The target is an F5/8 type C domain-containing protein from Actinomycetes, possibly just one domain of the full protein.

Target sequence: MAAADCSTWPQPGQGNPDPDPARNLARSRPATATGSQDVYTPGKAVDGDANSYWESANSAFPQSWTVDLGSTEAVRRLVLKLPPSSAWGARTQTVTVLGSTDGSTYATVVGSAGYRFDPATGNTATVSLPGSTSLRYLRLSVSANTGWPAGQFSEVEAYRTS

The starting design is an 85-residue minibinder: QLTKEEAKKALKEIYEEYEEIKDSPESDLIPVKFKGYVFKYGAVVGDKIAVFVFDENDEKNAIYFYRFYVDENGEVVIVYFRNFQ

Here is the predicted structure of the unmutated complex.
């Protein structure tokens, strides 16, 4: 008589391991920023609507956007978005990626670099993070934008996978 | 040249088309052509609508940008304007 090994049975519901380890870690997470223009608040970059967006206070670079992933995560890739419409002409945002585990002390994860958003390829830019990256708070510091005097993201996505 | 009042007419058309489709998955732009300009819906957050304006002969390089809402009397209120030229 063989008994089933219940120790290997997946446990649905709360407290179980993440059932989708490839999911977007940032979706619907709390977001803050150093400033926002009008109604273009930081939550617009994690609401799953690629046609809404965060816009930083205008003409006040640098500006930062921060998301709390809820726990320390091994993050390997970011996808930064603007609305995919051709109305959003190509532009380059200069971004530094910072990370923190406590929400107070931030270290640079990826140094300042230009990221091109081009409607011909969906206004999407991918950021590869070092394999040692471990953070709970993900911060994007925007220091320039060739198309607008502000930092702008319609979505910021974070993944454990490359 | 595009006057402010002419722009408001085209913006009102953008608003009216958005209102007809806002509860459906949003497609790409609902362009309004007016006097050689092409007005393209860019985004909406709350009651603020963003519109990029192009020359009909160059729809890759916006020449104007408007952010507006429509007030309780049905009037277009431009709250932001940018000239890229």
């Amino acid at each position: 008589m063989a008994a089933a090994d219940c120790s290997t049975w997946p446990q649905p519901g709360q407290g179980n391991p993440d059932p989708d380890p490839a999911r977007n870690l940032a979706r619907s997470r709390p977001a803050t920023a150093t400033g926002s223009q009008d109604v273009y608040t930081p939550g617009k970059a994690v609401d799953g609507d690629a046609n809404s967006y965060w816009e930083s206070a205008n003409s006040a670079f640098p500006q930062s956007w921060t998301v709390d992933l809820g726990s320390t995560e091994a993050v390997r890739r970011l996808v930064l978005k603007l609305p995919p419409s051709s109305a959003w002409g190509a532009r380059t945002q200069t971004v530094t990626v910072l990370g923190s585990t406590d929400g107070s002390t931030y270290a640079t994860v990826v140094g300042s670099a230009g990221y091109r958003f081009d409607p011909a390829t969906g206004n999407t830019a991918t950021v590869s993070l070092p394999g040692s990256t471990s953070l709970r708070y993900l911060r994007l510091s925007v220091s320039a934008n060739t198309g607008w005097p502000a930092g702008q993201f319609s979505e910021v996505e974070a993944y454990r996978t490359s | 040249q595009l006057t402010k009042e002419e722009a408001k007419k085209a913006l009102k058309e953008i608003y009216e088309e958005y209102e007809e489709i806002k509860d459906s998955p949003e497609s790409d732009l609902i362009p309004v052509k007016f006097k050689g300009y092409v007005f393209k819906y860019g985004a909406v957050v709350g009651d603020k609508i963003a519109v990029f304006v192009f020359d009909e002969n160059d729809e890759k390089n916006a020449i104007y940008f408007y952010r507006f809402y429509v007030d309780e009397n049905g009037e277009v209120v431009i709250v932001y304007f940018r000239n890229f030229q």

The target's site is mostly loops, which present the aromatic rings of Tyr40, Tyr53, Trp88 and Trp148, small residues such as Val39 and Ala87, and the acidic Asp38 and Glu55. The binder faces it mainly with strands 2 to 5. All structures and binding outcomes here come from computation, and none has been measured. Each design is built on the best one so far, the incumbent, and compared with it.

What happens to binding if we mutate the binder's Val45 to Arg? It is predicted to get far weaker. Val45, on strand 2, nestles against the target's Val39, Tyr40, Lys44 and Ser52, whereas the mutant has no reliable placement. Arginine is probably too long for this spot, and it would bring a positive charge near Lys44.

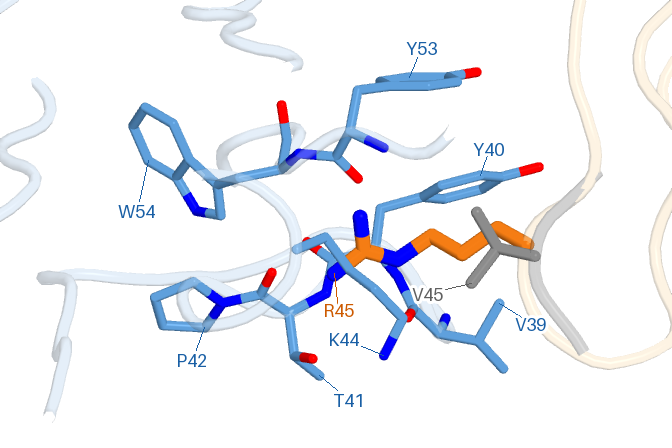
Val45 to Arg, overlaid on the earlier pose near the target's Val39, Tyr40 and Lys44, with the old side chain gray, the new one orange and target residues blue. Dashes in these pictures mark polar contacts in a single prediction; a bond that most other predictions lack is treated as absent in the text.

If Tyr80 to His were the only difference from the incumbent, would binding remain the same? Yes, the prediction is about the same. Both rings lie against the target's Trp148 from strand 5, so a smaller aromatic seems adequate here. With no gain, the incumbent keeps Tyr80.

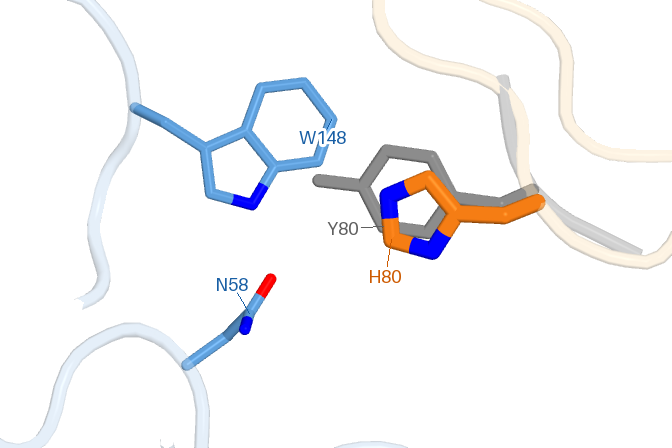
Tyr80 to His, with the target's Asn58 and Trp148.

Would the Phe54 to Met design be expected to bind less well? Yes, much weaker binding is predicted. Phe54, on strand 3, covers the target's Ala87, and with methionine the complex cannot be modelled with confidence. A flexible chain may be a poor substitute for a flat, rigid ring.

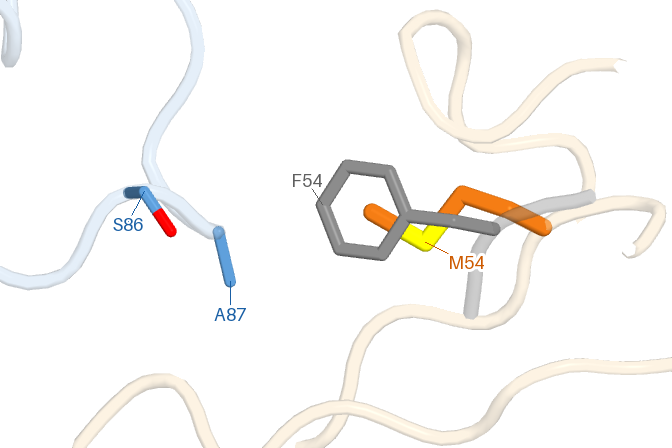
Phe54 to Met, with the target's Ser86 and Ala87.

Does Phe52 to Leu make this a better binder? No, a far worse one in the prediction. Phe52, also on strand 3, rests on the target's Ala87 and Trp88, while the leucine design finds no convincing fit. Hydrophobicity alone apparently cannot replace the ring's reach and broad face.

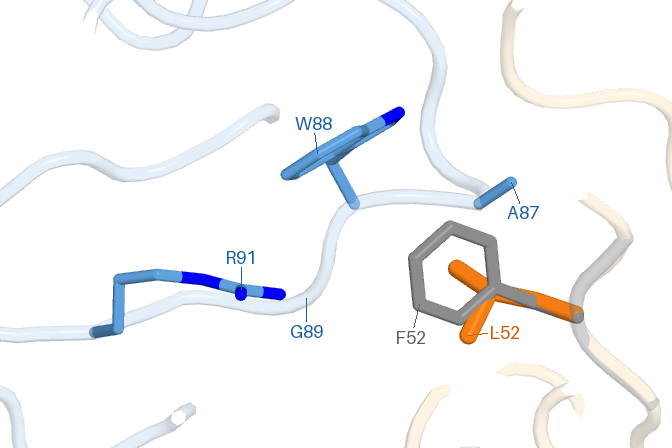
Phe52 to Leu, overlaid on the earlier pose beside the target's Ala87 and Trp88.

Is a design with both Tyr41 to Leu and Phe52 to Leu a weaker or stronger partner? Much weaker, it appears from the model, which leaves its position uncertain. Tyr41, on strand 2, only grazes the target's Ser85 and Ala87 in the incumbent. Since the Phe52 mutation is already very costly alone, the effect of Leu41 cannot be separated out.

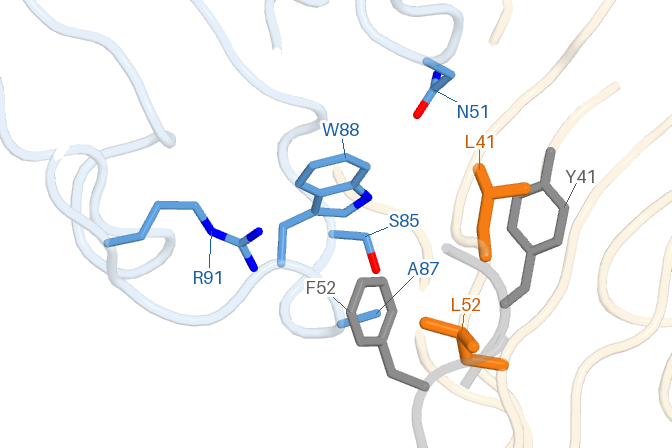
Tyr41 to Leu and Phe52 to Leu, with the target's Ser85, Ala87 and Trp88.

Should Phe65 to Tyr be considered a gain-of-binding mutation? No, it is predicted to lose binding. Phe65, on strand 4, leans on the target's Trp148, and the tyrosine design has no dependable pose. The added hydroxyl may lack room or a hydrogen-bonding partner.

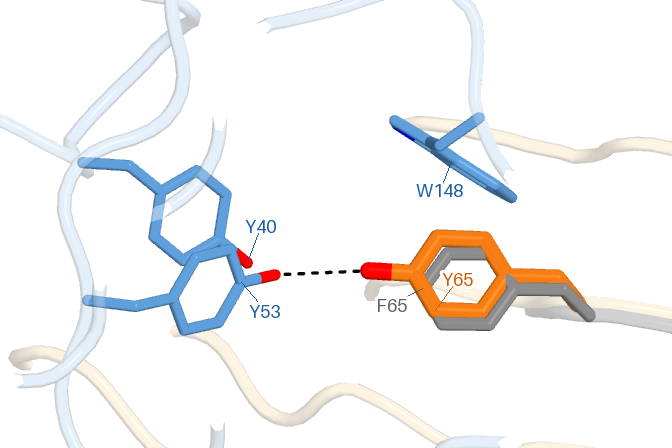
Phe65 to Tyr, with the target's Tyr40, Tyr53 and Trp148.

What happens if we go with Ala43 to Thr? Predicted binding improves. On strand 2, alanine touches the target's Tyr53, while threonine reaches Asn51, Pro83 and Trp88. The binder's Val45 picks up contact with Tyr53, although its Gly42 loses a backbone hydrogen bond to Trp88. The slightly larger side chain seems to fill spare room, outweighing that loss. This design becomes the incumbent.

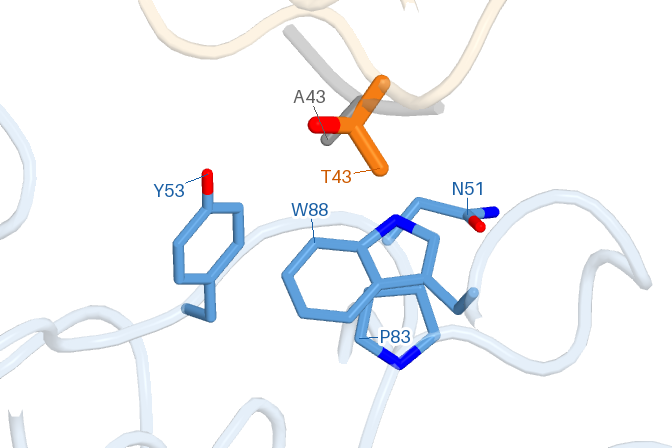
Ala43 to Thr, with the target's Asn51, Tyr53, Pro83 and Trp88.

If Tyr41 to Val were the only change, would binding stay the same? No, it is expected to fall sharply, and no clear binding mode emerges. Tyr41's light touch on the target's Ser85 and Ala87 does not explain this. Perhaps the ring supports the binder's own structure around strand 2.

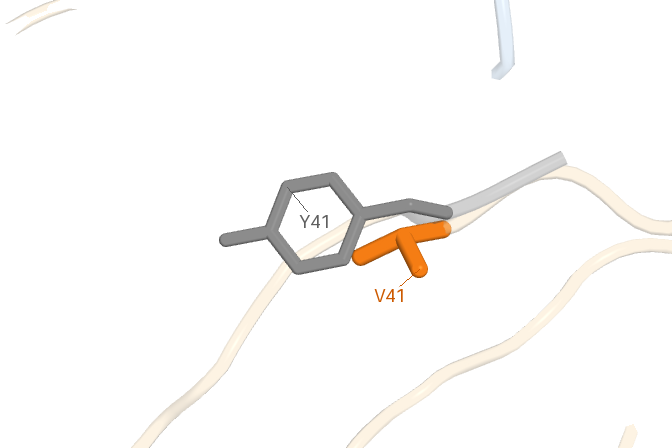
Tyr41 to Val, with no target residue close enough to be drawn.

Would one expect Arg67 to Met to weaken binding? Yes, a large drop is expected. From strand 4, Arg67 forms a salt bridge with the target's Glu55, hydrogen bonds to Tyr40 and Tyr53, and lies along Tyr40. Methionine offers neither the charge nor the hydrogen-bond donors, which probably explains why the design cannot be placed reliably.

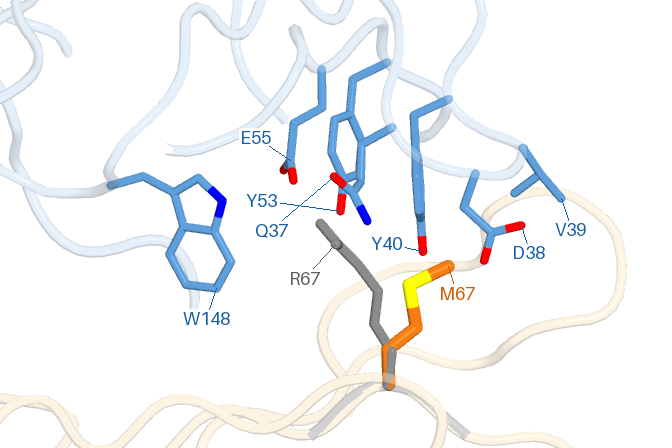
Arg67 to Met, overlaid on the earlier pose near the target's Tyr40, Tyr53 and Glu55.

Does Phe52 to Ile improve the binder? No, it is modelled as far worse, with no trustworthy pose. Isoleucine, like leucine, fails to stand in for the ring against the target's Ala87 and Trp88. Two differently branched side chains faring so poorly suggests a need for aromatic size and shape.

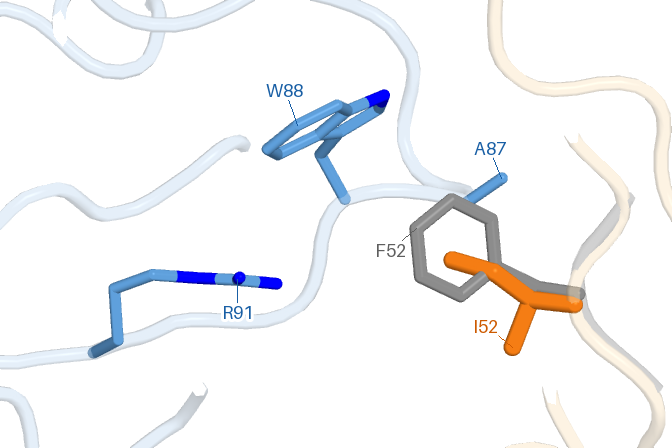
Phe52 to Ile, overlaid on the earlier pose near the target's Ala87, Trp88 and Arg91.

Is a design with Lys48 to Arg and Arg82 to Tyr a weaker or stronger partner? Stronger, the prediction suggests. On strand 3, Arg48 keeps the lysine's salt bridge to the target's Asp38 and its contact with Val39. On strand 5, Tyr82 meets the target's Trp148 and Pro149, just as arginine does.

The partners are unchanged, so the contacts alone do not explain the gain. Arginine may pair better with the carboxylate, or tyrosine may stack better on the rings, but neither mutation is tested alone. Both pass into the new incumbent.

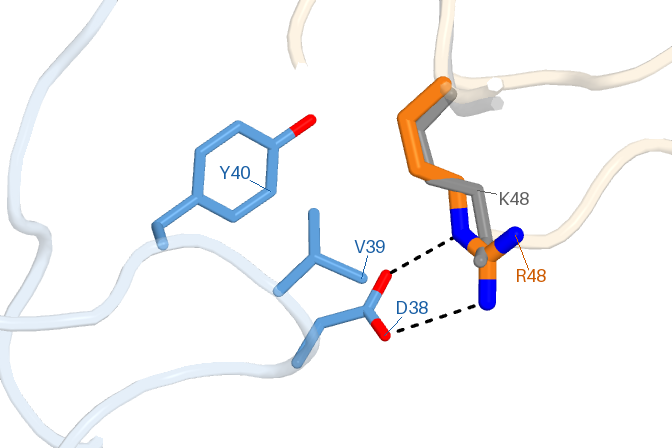
Lys48 to Arg, with the target's Asp38, Val39 and Tyr40.

Should Arg48 to Val count as a gain in binding? No, the computed loss is large. The salt bridge to the target's Asp38 and the contact with Val39 both disappear, and valine merely brushes Tyr40. This position seems to need the length and positive charge that lysine and arginine share.

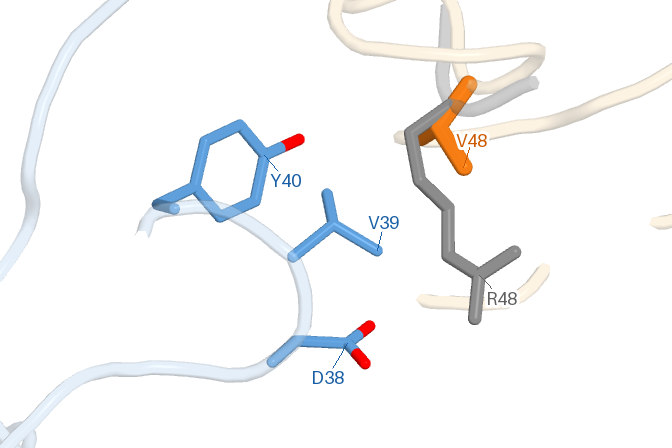
Arg48 to Val, with the target's Asp38, Val39 and Tyr40.

What happens to binding with Val45 to Asp? It gets much weaker in the model, and the pose becomes uncertain. The incumbent's valine sits among the target's Val39, Tyr40, Lys44, Ser52 and Tyr53. Aspartate might seem a match for Lys44, but burying a charge among the nonpolar groups probably costs more than that pairing could return.

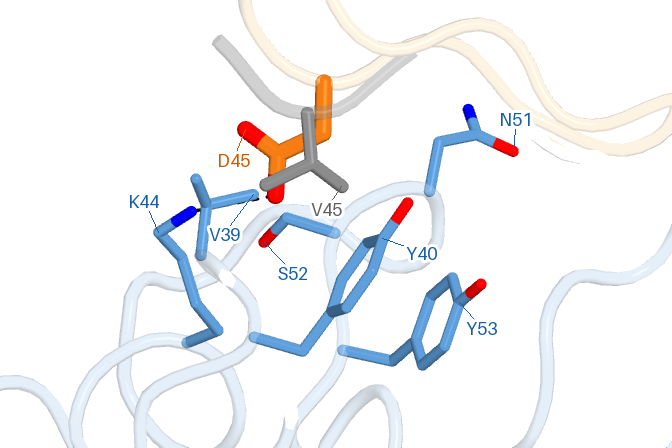
Val45 to Asp, with the target's Val39, Tyr40, Lys44 and Tyr53.

If Val45 to Gly were the only difference, would binding hold steady? No, it is predicted to decrease greatly, with no settled fit. Glycine would leave the same hollow empty and could loosen the strand. Taken with the arginine and aspartate results, this suggests that the spot needs filling with something compact and nonpolar.

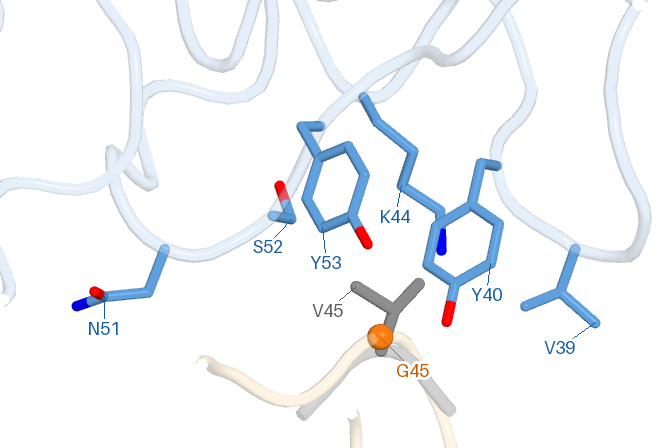
Val45 to Gly, with the target's Val39, Tyr40, Ser52 and Tyr53.

Is the Lys40 to Glu design predicted to bind less well? Yes, weaker binding is expected. The binder's Lys40, on strand 2, lies against the target's Ala87, while glutamate only skims Ser86 and Ala87. No salt bridge is lost, so the cost may come from giving up lysine's longer hydrocarbon stretch, though the reversed charge could also matter.

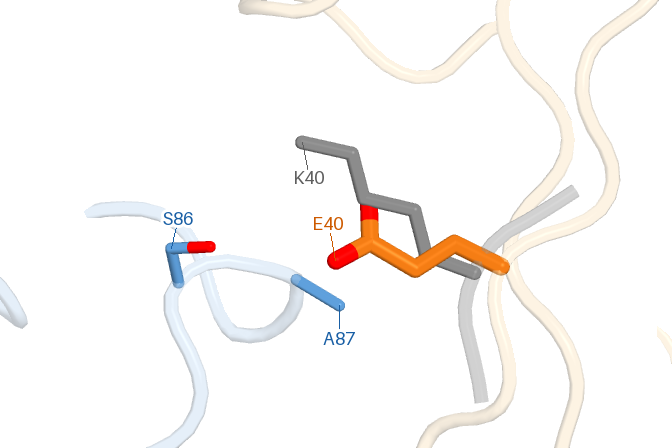
Lys40 to Glu, with the target's Ser86 and Ala87.

Does Gly42 to Ile make for a better binder? No, a much poorer one is predicted, without a credible pose. Gly42, on strand 2, makes only glancing contact with the target's Ser85 and Trp88. That need not mean there is space to fill: a bulky side chain could keep the strand from approaching this loop.

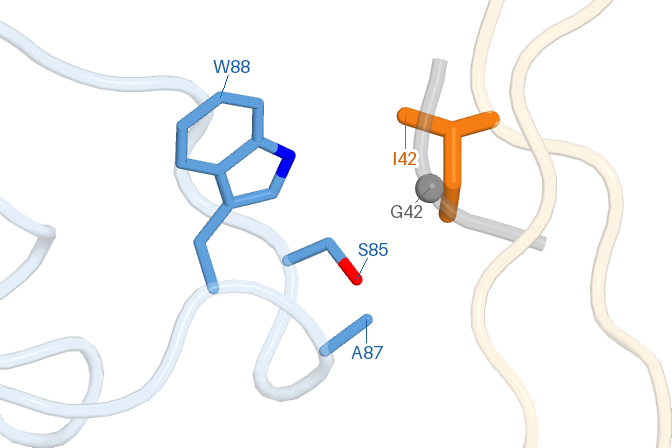
Gly42 to Ile, with the target's Ser85, Ala87 and Trp88.

Is the Ala50 to Asp design a weaker or stronger partner? Much stronger, it appears from the prediction. On strand 3, alanine hardly reaches the target's Tyr53, whereas aspartate rests against it and forms a hydrogen bond, as suits a carboxylate beside a tyrosine hydroxyl.

Strand 2 also gains hydrogen bonds. Backbone bonds link the binder's Tyr41 to the target's Ser85 and, once again, Gly42 to Trp88, while the binder's Thr43 trades its packing on the target's Asn51 for a bond to that residue's backbone. One well-placed polar group seems to seat the neighboring strand better too, and the mutation is kept.

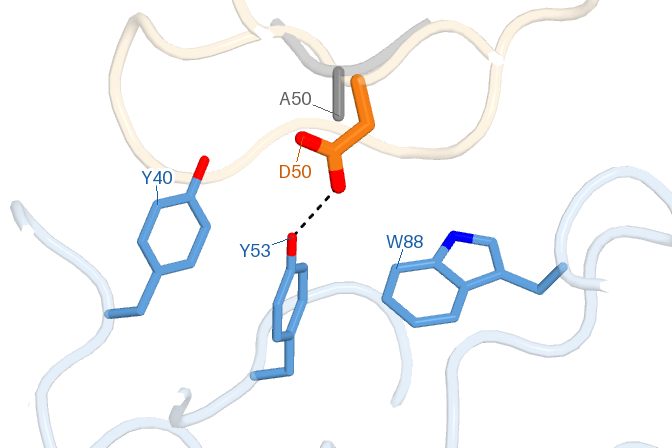
Ala50 to Asp, with the target's Tyr40, Tyr53 and Trp88.

This last incumbent is the best design overall, carrying Ala43 to Thr, Lys48 to Arg, Ala50 to Asp and Arg82 to Tyr. It is predicted to bind far better than the starting design, and its interface is modelled with confidence.

Final sequence: QLTKEEAKKALKEIYEEYEEIKDSPESDLIPVKFKGYVFKYGTVVGDRIDVFVFDENDEKNAIYFYRFYVDENGEVVIVYFYNFQ

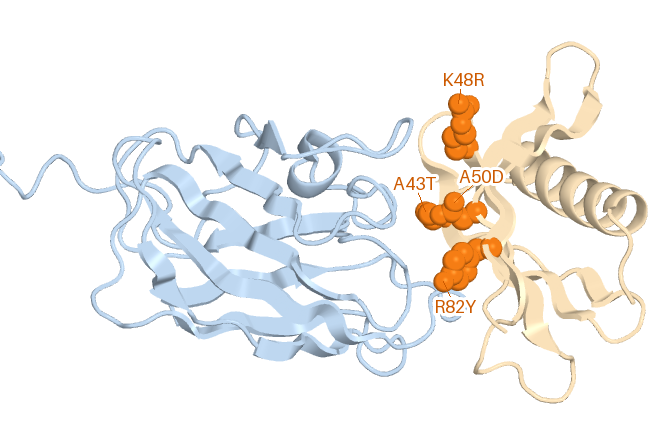
The whole final complex, with the target pale blue, the binder pale orange and the side chains that differ from the start as orange spheres.

For this target, the predictions favor a binder with aromatic faces and a few precisely placed polar groups. Phenylalanines at binder positions 52 and 54 cover the target's Ala87, with Phe52 also meeting Trp88. The binder's Phe65, Tyr80, Tyr82 and the untested Phe84 gather around the target's Trp148, and histidine serves about as well at 80. The polar anchors are Arg67 toward the target's Glu55, Tyr40 and Tyr53, a long positive side chain at 48 toward Asp38, and Asp50 toward Tyr53. Along the binder's strand 2, the models favor lysine at 40, tyrosine at 41, glycine at 42, threonine at 43 and a compact, nonpolar valine at 45.

The predictions argue against replacing the rings at 41, 52 or 54 with aliphatic side chains, adding a hydroxyl at 65, or removing the positive charge at 48 or 67. They also disfavor glutamate at 40, bulk at 42, and either a charge or an empty space at 45.